The starting design was a 118-residue nanobody (VHH) modelled against a nucleoside triphosphate pyrophosphatase from Litorivicinus lipolyticus. All structures and binding effects were computed rather than measured. Residues are numbered sequentially along each chain, not by an antibody scheme.

Target sequence: MSITILGQWVLASGSKHRAKQLAAAGIQAALMPPHCDEALIAGEAPHARALRLAEAKAREVATRAGPGAIVIAGDQVAHAAGNILRKPASIASACDQLAAASGRWVSFESAVAIHINGQCQHALTLTRVKFRTLTATLIDRYVNAEMPLDAAGSFYSEAVGGWLVDRIESEDPSALIGLPMLALGRLLRDAGVDPIARLPD

Starting nanobody: QVKLEESGGGLVQAGGSLRLSCAASGRTSDIIIVGWFRQTPGKERELVAAIDWDSGTPHYADSVKGRFTISRDNAKSTVYLQMNSLKPEDTAVYYCAANLVGEIGKYWGPGTQVTVSS

The predicted pose of the binder on its target:
């Protein structure tokens, strides 16, 4: 019963969350996890990191994708108070990240990049999330339930993670999930591969 | 559906080692993360270690860091918990649990008893 948008779609990610997001929008993509160094660069702004990594992932996968492939890549960088929030190194670090976010705004830079025929383009969407006041007990219950240990900011905005949030400010509610779909649409249209024009007859 | 079966529990003296196994069957391709929880009587289950299914990235609670190692064998759809330098406070029923993409809640194994004698 799902509609499949025509194209040689490749997702430069190992993220099942991003793959599900594309599939819900009609894009059935081959998953090709990228081989990129994600180490921090001293002095790099969070938005610049997100854009650089999204583009690096798209370009790396494009070297392995077949001719005619439309490669989609993303990267999301969480930051607060001038600091990038890395994926937690431990369960305790995940709890500490959420405790530090309690009652505060956290920013998420969601970058998307596409690579088509040797050309790479990227775009960025900022989402600001106001967390409700979180007690240690609530944090422990959330971390045990969702095990958000591979997520920047130790938080998945979908499903039960939404109960941790007081307010979200964004142009694009999809961005926080994994890929900024409105920005992706703009890139695809600008590249001449408008998804709506590729609906099957 | 995912079915999880733990094994490897038992009685061991303090300072000893045990290796727990959690074998997964069914919809294993949808698993995103597997965690080991433990529970002592009268207390809530505590997440002690977790491993991302695809990347193999491990995470630990502070109480077990440096003593426990979580690993996976994707060919066997099995997650292991190597428990070294065991202490009496590690005595608990150990459960493995999996979260699947797109689903709320966990698939739990039936649990295996670990008893550490002084």

The nanobody used all three CDRs and part of its framework. CDR1, Asp54 of CDR2 and Val101 of CDR3 converged on target Lys16. The binder's Ile33, Phe37 and Leu47 covered target Met147, while Asn99 and Lys106 hydrogen-bonded to the target backbone just before it. Binder His59 and Tyr60 lay along target residues 88–91, and framework Glu44 paired with target Arg141. This design was the first baseline.

Due to N99V/K106L, the predicted interaction was severely undermined, and the baseline was kept. In CDR3, Asn99 had hydrogen-bonded to the backbone of target Ala145 and Glu146, and Lys106 to that of Asn144 and Ala145. Valine and leucine side chains cannot form such bonds, which may explain why no reliable pose emerged, although the two effects were not separated.

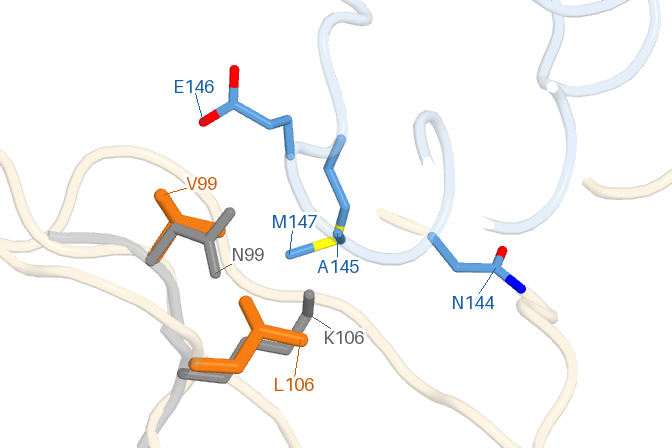
N99V/K106L laid onto the earlier pose near target Asn144 to Met147, with old side chains in gray, new ones in orange and target residues in blue. Here and below, any dashes link polar atoms that lie close in one sampled model; some don't hold up in repeat predictions, and the text doesn't count them.

The computed effect of I31S/H59P on binding was strongly unfavorable, and the variant could not be placed with confidence. Ile31 in CDR1 had bonded to target Lys16 through its backbone, which serine could also do. His59 in CDR2 had hydrogen-bonded to the backbone of target Pro88 and Leu149 and rested against Ser90 and Leu149. Proline lacks its polar ring and constrains the chain, making H59P the likelier cause.

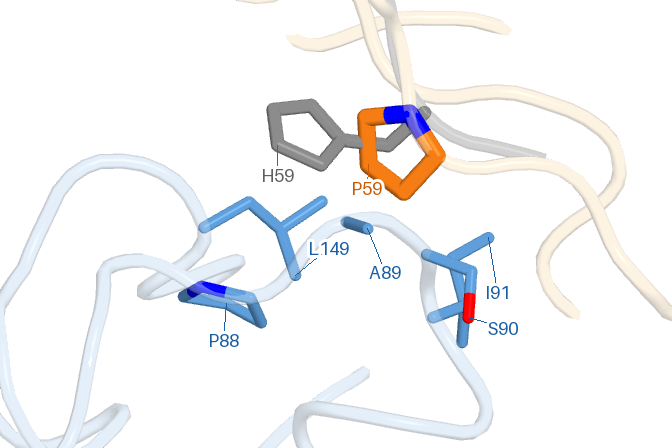
H59P laid onto the earlier pose beside target Pro88 to Ile91 and Leu149.

With I33L/G35P, the binder was predicted to bind far less readily. In CDR1, Ile33 had packed against target Met147 and Leu149, and Gly35 had just reached Met147. The variant had no dependable pose. Either the altered branching of leucine or the rigidity of proline could have disturbed this hydrophobic fit.

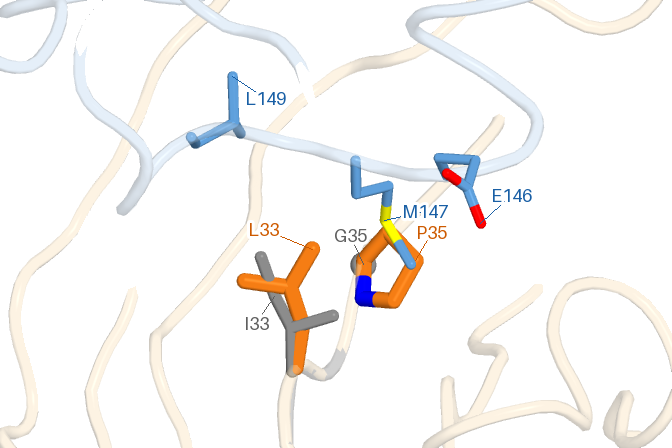
I33L/G35P laid onto the earlier pose near target Glu146, Met147 and Leu149.

I31S/D52S left the modelled interaction essentially undisturbed and was not carried forward. Ser31 preserved the backbone bond to target Lys16, adding to the suspicion that proline had caused the earlier loss. In CDR2, Asp52 had sat close to the like charge of target Asp150, whereas Ser52 hydrogen-bonded to it. This apparently better pairing brought no net gain.

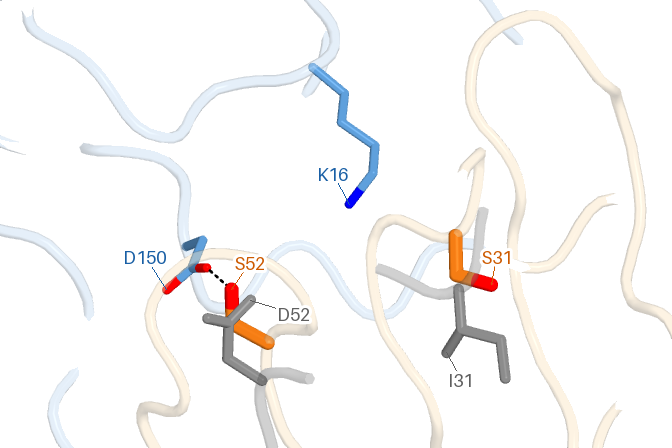
I31S/D52S with target Lys16 and Asp150.

For I31D, the predicted effect on binding was unfavorable. Although an acid near target Lys16 might seem complementary, the variant's pose was uncertain. The original contact had used the backbone of binder residue 31, so it did not explain the loss.

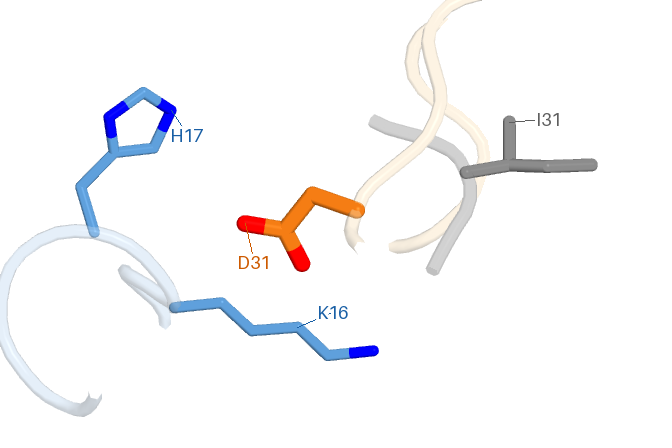
I31D near target Lys16 and His17.

Carrying T28I/I32Y, the binder was expected to bind more readily, and this variant became the baseline. Both changes lay in CDR1. Thr28 had made no consistent contact, and Ile28 only grazed target Lys16. Ile32 had leaned on Lys16, whereas Tyr32 packed against target His17 and Tyr156 and hydrogen-bonded to the Glu146 backbone. The ring's longer reach plausibly helped, but neither change was tested alone.

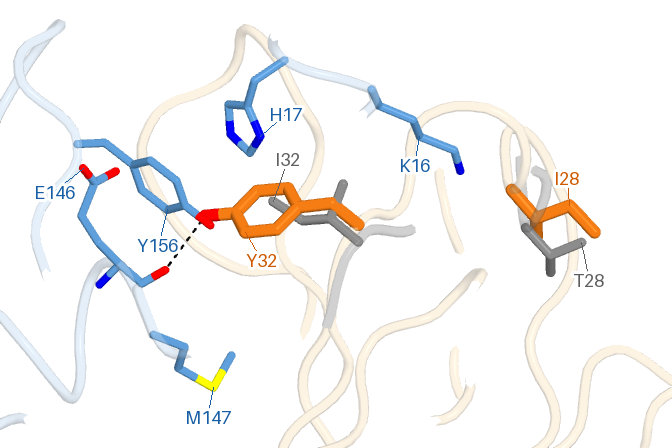
T28I/I32Y with target Lys16, His17, Glu146, Met147 and Tyr156.

I28F undermined the predicted interaction and was dropped. Phe28 gave up the light contact that isoleucine had made with target Lys16, and neighboring binder Ser29 lost its backbone bond to the same lysine. The bulkier ring may have shifted CDR1.

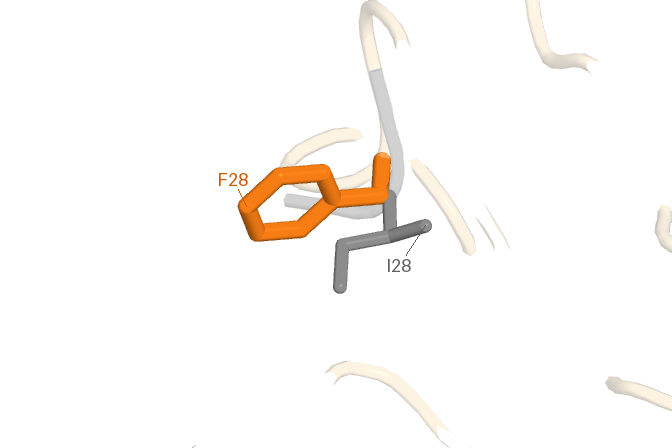
I28F, with no target residue close enough to be drawn.

The computed effect of Y32F was about neutral, so Tyr32 stayed. Phenylalanine kept the packing against target His17 and Tyr156 but lost the bond to the Glu146 backbone. The tyrosine hydroxyl therefore appeared to contribute little.

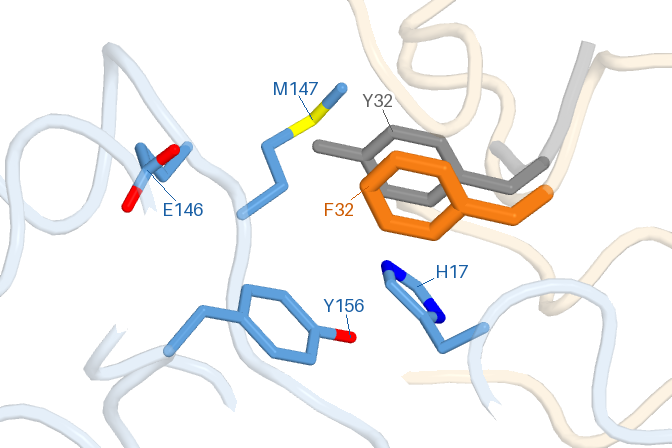
Y32F with target His17, Glu146, Met147 and Tyr156.

With K106L alone, the binder was predicted to bind more readily, and the change entered the baseline. Lys106 had hydrogen-bonded to the backbone of target Asn144 and Ala145; Leu106 instead packed against Ala145 and Met147. Binder His59 gained contact with target Ala89, while Tyr32 and Asn99 lost their bonds to the target backbone at Glu146 and Ala145, respectively. Nonpolar packing seemed to outweigh these losses, perhaps because burying a lysine charge is costly. The result also pointed to N99V as the problem in the first variant, though CDR1 had since changed.

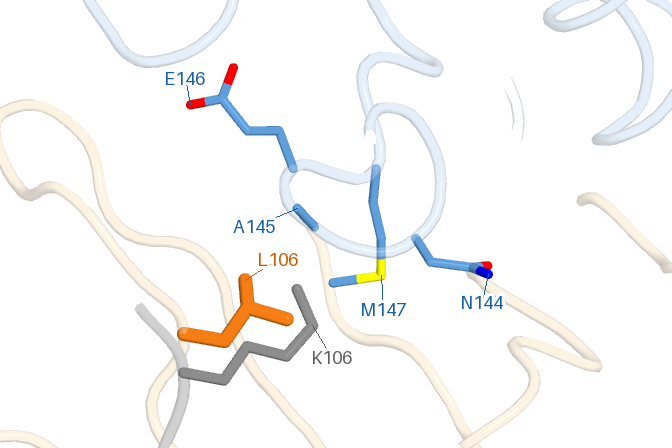
K106L with target Asn144, Ala145, Glu146 and Met147.

Due to D30S, the modelled interaction was greatly weakened, and the baseline stood. Asp30 in CDR1 was by then forming a salt bridge with target Lys20, which neutral serine could not replace. No reliable pose was found, suggesting that this version of the loop depended on the charge pair.

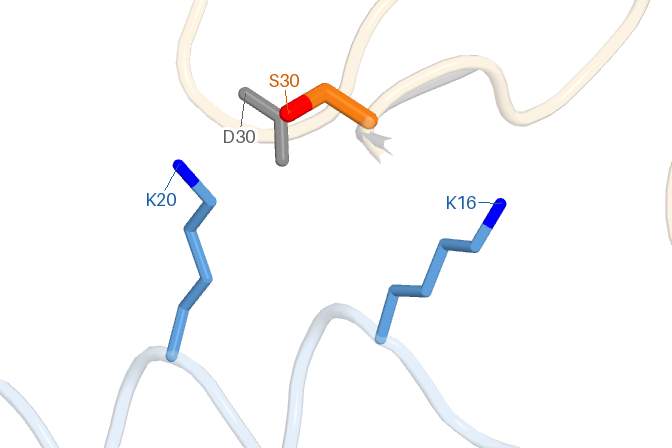
D30S laid onto the earlier pose near target Lys16 and Lys20.

The predicted effect of Y32M/A50F was strongly unfavorable, with no convincing placement on the target. Tyr32 had packed against target His17 and Tyr156, and Ala50 in CDR2 had lightly touched Met147 and Leu149. Flexible methionine may have fitted less well than the ring, or phenylalanine may have crowded the space at position 50.

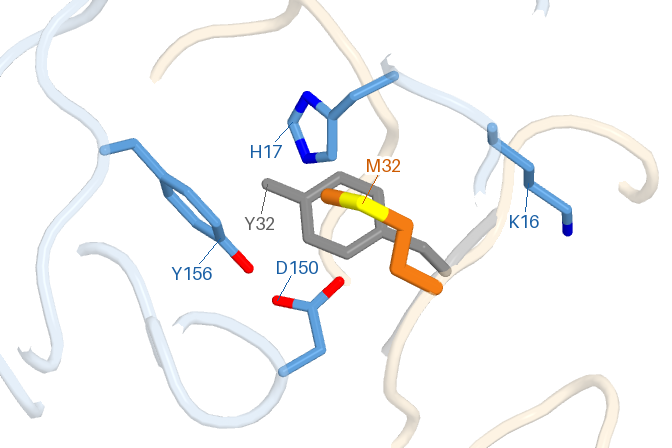
Y32M near target Lys16, His17, Asp150 and Tyr156.

Bearing D54E, the binder was expected to bind much less readily. Asp54 in CDR2 had formed a salt bridge with target Lys16, but Glu54 made no lasting contact, and binder Val101 lost its packing against target Lys20. Since the charge was conserved, the extra methylene probably put the carboxylate out of position.

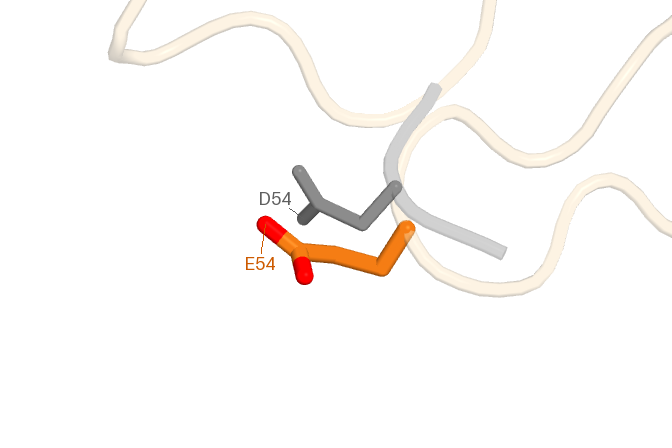
D54E with the old binder laid onto the new pose and no target residue close enough to be drawn.

D30S/Y32L reinforced the predicted interaction and became the baseline. Ser30 gave up the salt bridge to target Lys20 and only brushed Lys16. Position 32 moved from target His17 and Tyr156 to Lys16 and His17. Binder Asn99 gained a hydrogen bond to Tyr156, and Asp52 no longer pressed close to target Asp150. Because D30S alone had been so damaging, leucine evidently changed what the loop needed, possibly by letting it settle differently and opening Tyr156 to Asn99.

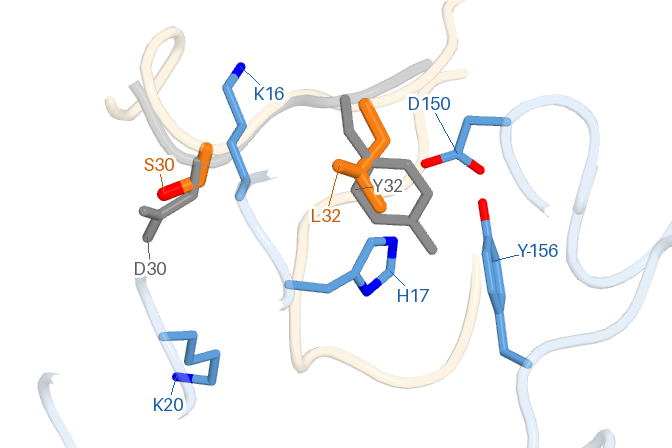
D30S/Y32L with target Lys16, His17, Lys20, Asp150 and Tyr156.

For L32F/D52L, the computed effect was strongly unfavorable and the pose unresolved. Leu32 had packed against target Lys16 and His17, and Asp52 had been in marginal contact with Asp150. Phe32 had been tolerated alongside Asp30 but may not have suited the Ser30 loop. Alternatively, Leu52 may have placed a nonpolar group against the target's carboxylate.

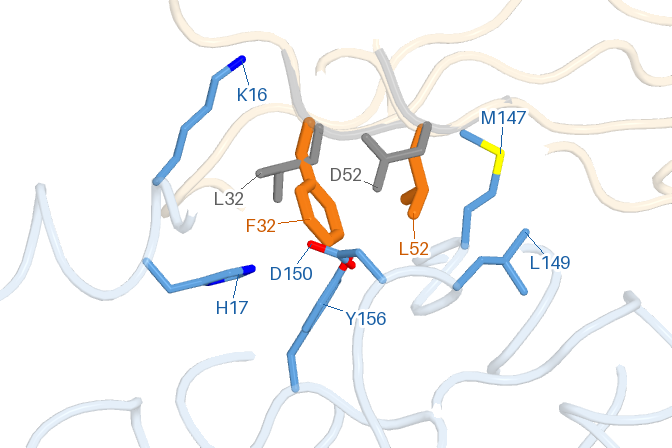
L32F/D52L laid onto the earlier pose near target Lys16, His17, Met147, Leu149, Asp150 and Tyr156.

With G102K, the binder was predicted to bind far less readily, and no trustworthy pose was obtained. Gly102 in CDR3 had just reached target Lys20. A lysine there would add bulk and a like charge, and might also prevent a backbone turn accessible to glycine.

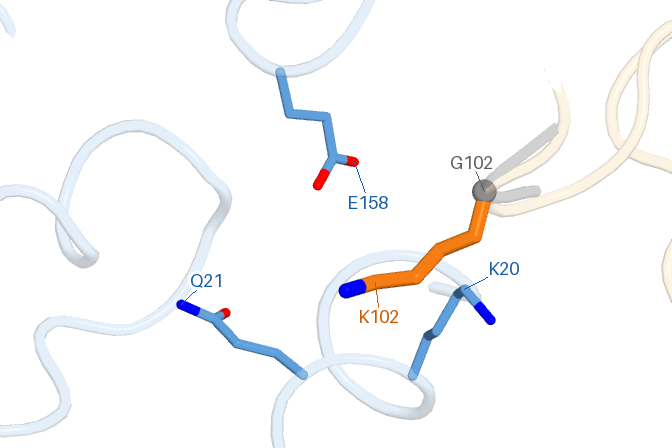
G102K laid onto the earlier pose near target Lys20, Gln21 and Glu158.

Due to S55D/N99S, the modelled interaction was undermined, and the baseline was retained. Position 55 in CDR2 made no consistent contact as either serine or aspartate. Asn99 had hydrogen-bonded to target Tyr156 and the backbone of Glu146 and Met147, whereas the shorter Ser99 only skimmed the latter residues. Those lost bonds were the likelier cause, though an effect of the added charge was not excluded.

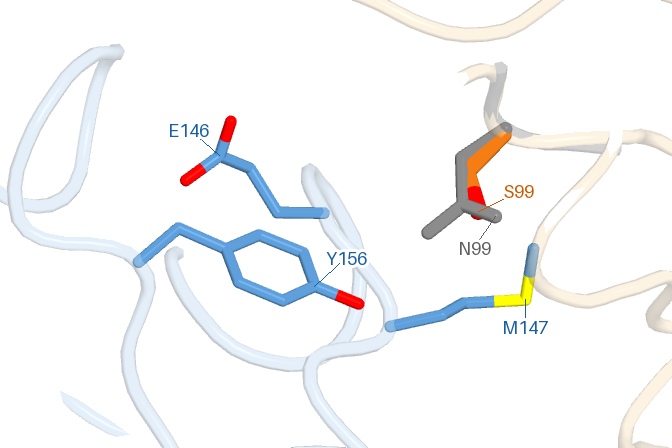
N99S with target Glu146, Met147 and Tyr156.

The best design overall differed from the start by T28I/D30S/I32L/K106L. It had a confidently modelled interface and was predicted to bind far better than the starting nanobody.

Final sequence: QVKLEESGGGLVQAGGSLRLSCAASGRISSILIVGWFRQTPGKERELVAAIDWDSGTPHYADSVKGRFTISRDNAKSTVYLQMNSLKPEDTAVYYCAANLVGEIGLYWGPGTQVTVSS

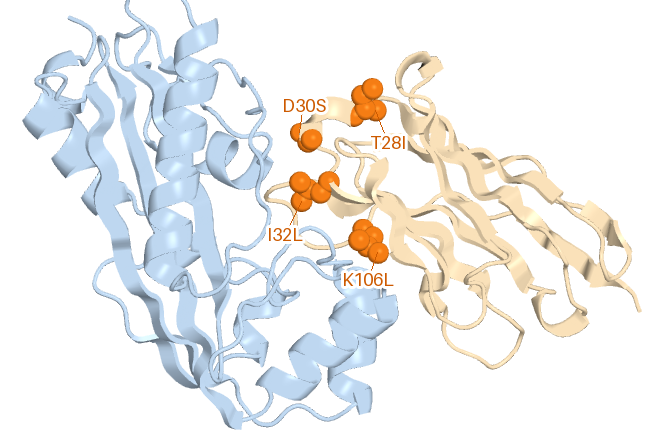
The whole final complex, with the target in pale blue, the binder in pale orange and side chains that differ from the start as orange spheres.

The predictions favor a binder that holds target Lys16 and covers the surface around Met147. At Lys16, they favor the short acid Asp54, backbone bonds from binder residues 29 and 31, and aliphatic packing from Leu32 and Val101, both of which also reach target His17. Around Met147, they favor hydrophobic side chains at binder positions 33, 37, 47 and 106, with the polar amide of Asn99 serving the target backbone and Tyr156. Binder His59 and the Tyr60 backbone along target residues 88–91, and Glu44 opposite target Arg141, also persisted in the final model.

The single changes argue against glutamate at binder position 54, lysine at 102, aspartate at 31 and phenylalanine at 28. Paired changes suggest, less firmly, avoiding proline at 35 or 59, large nonpolar residues at 50 or 52, and replacement of Asn99. Positions 30 and 32 are best chosen together, since Ser30 was predicted to be harmful with Tyr32 but favorable in combination with Leu32.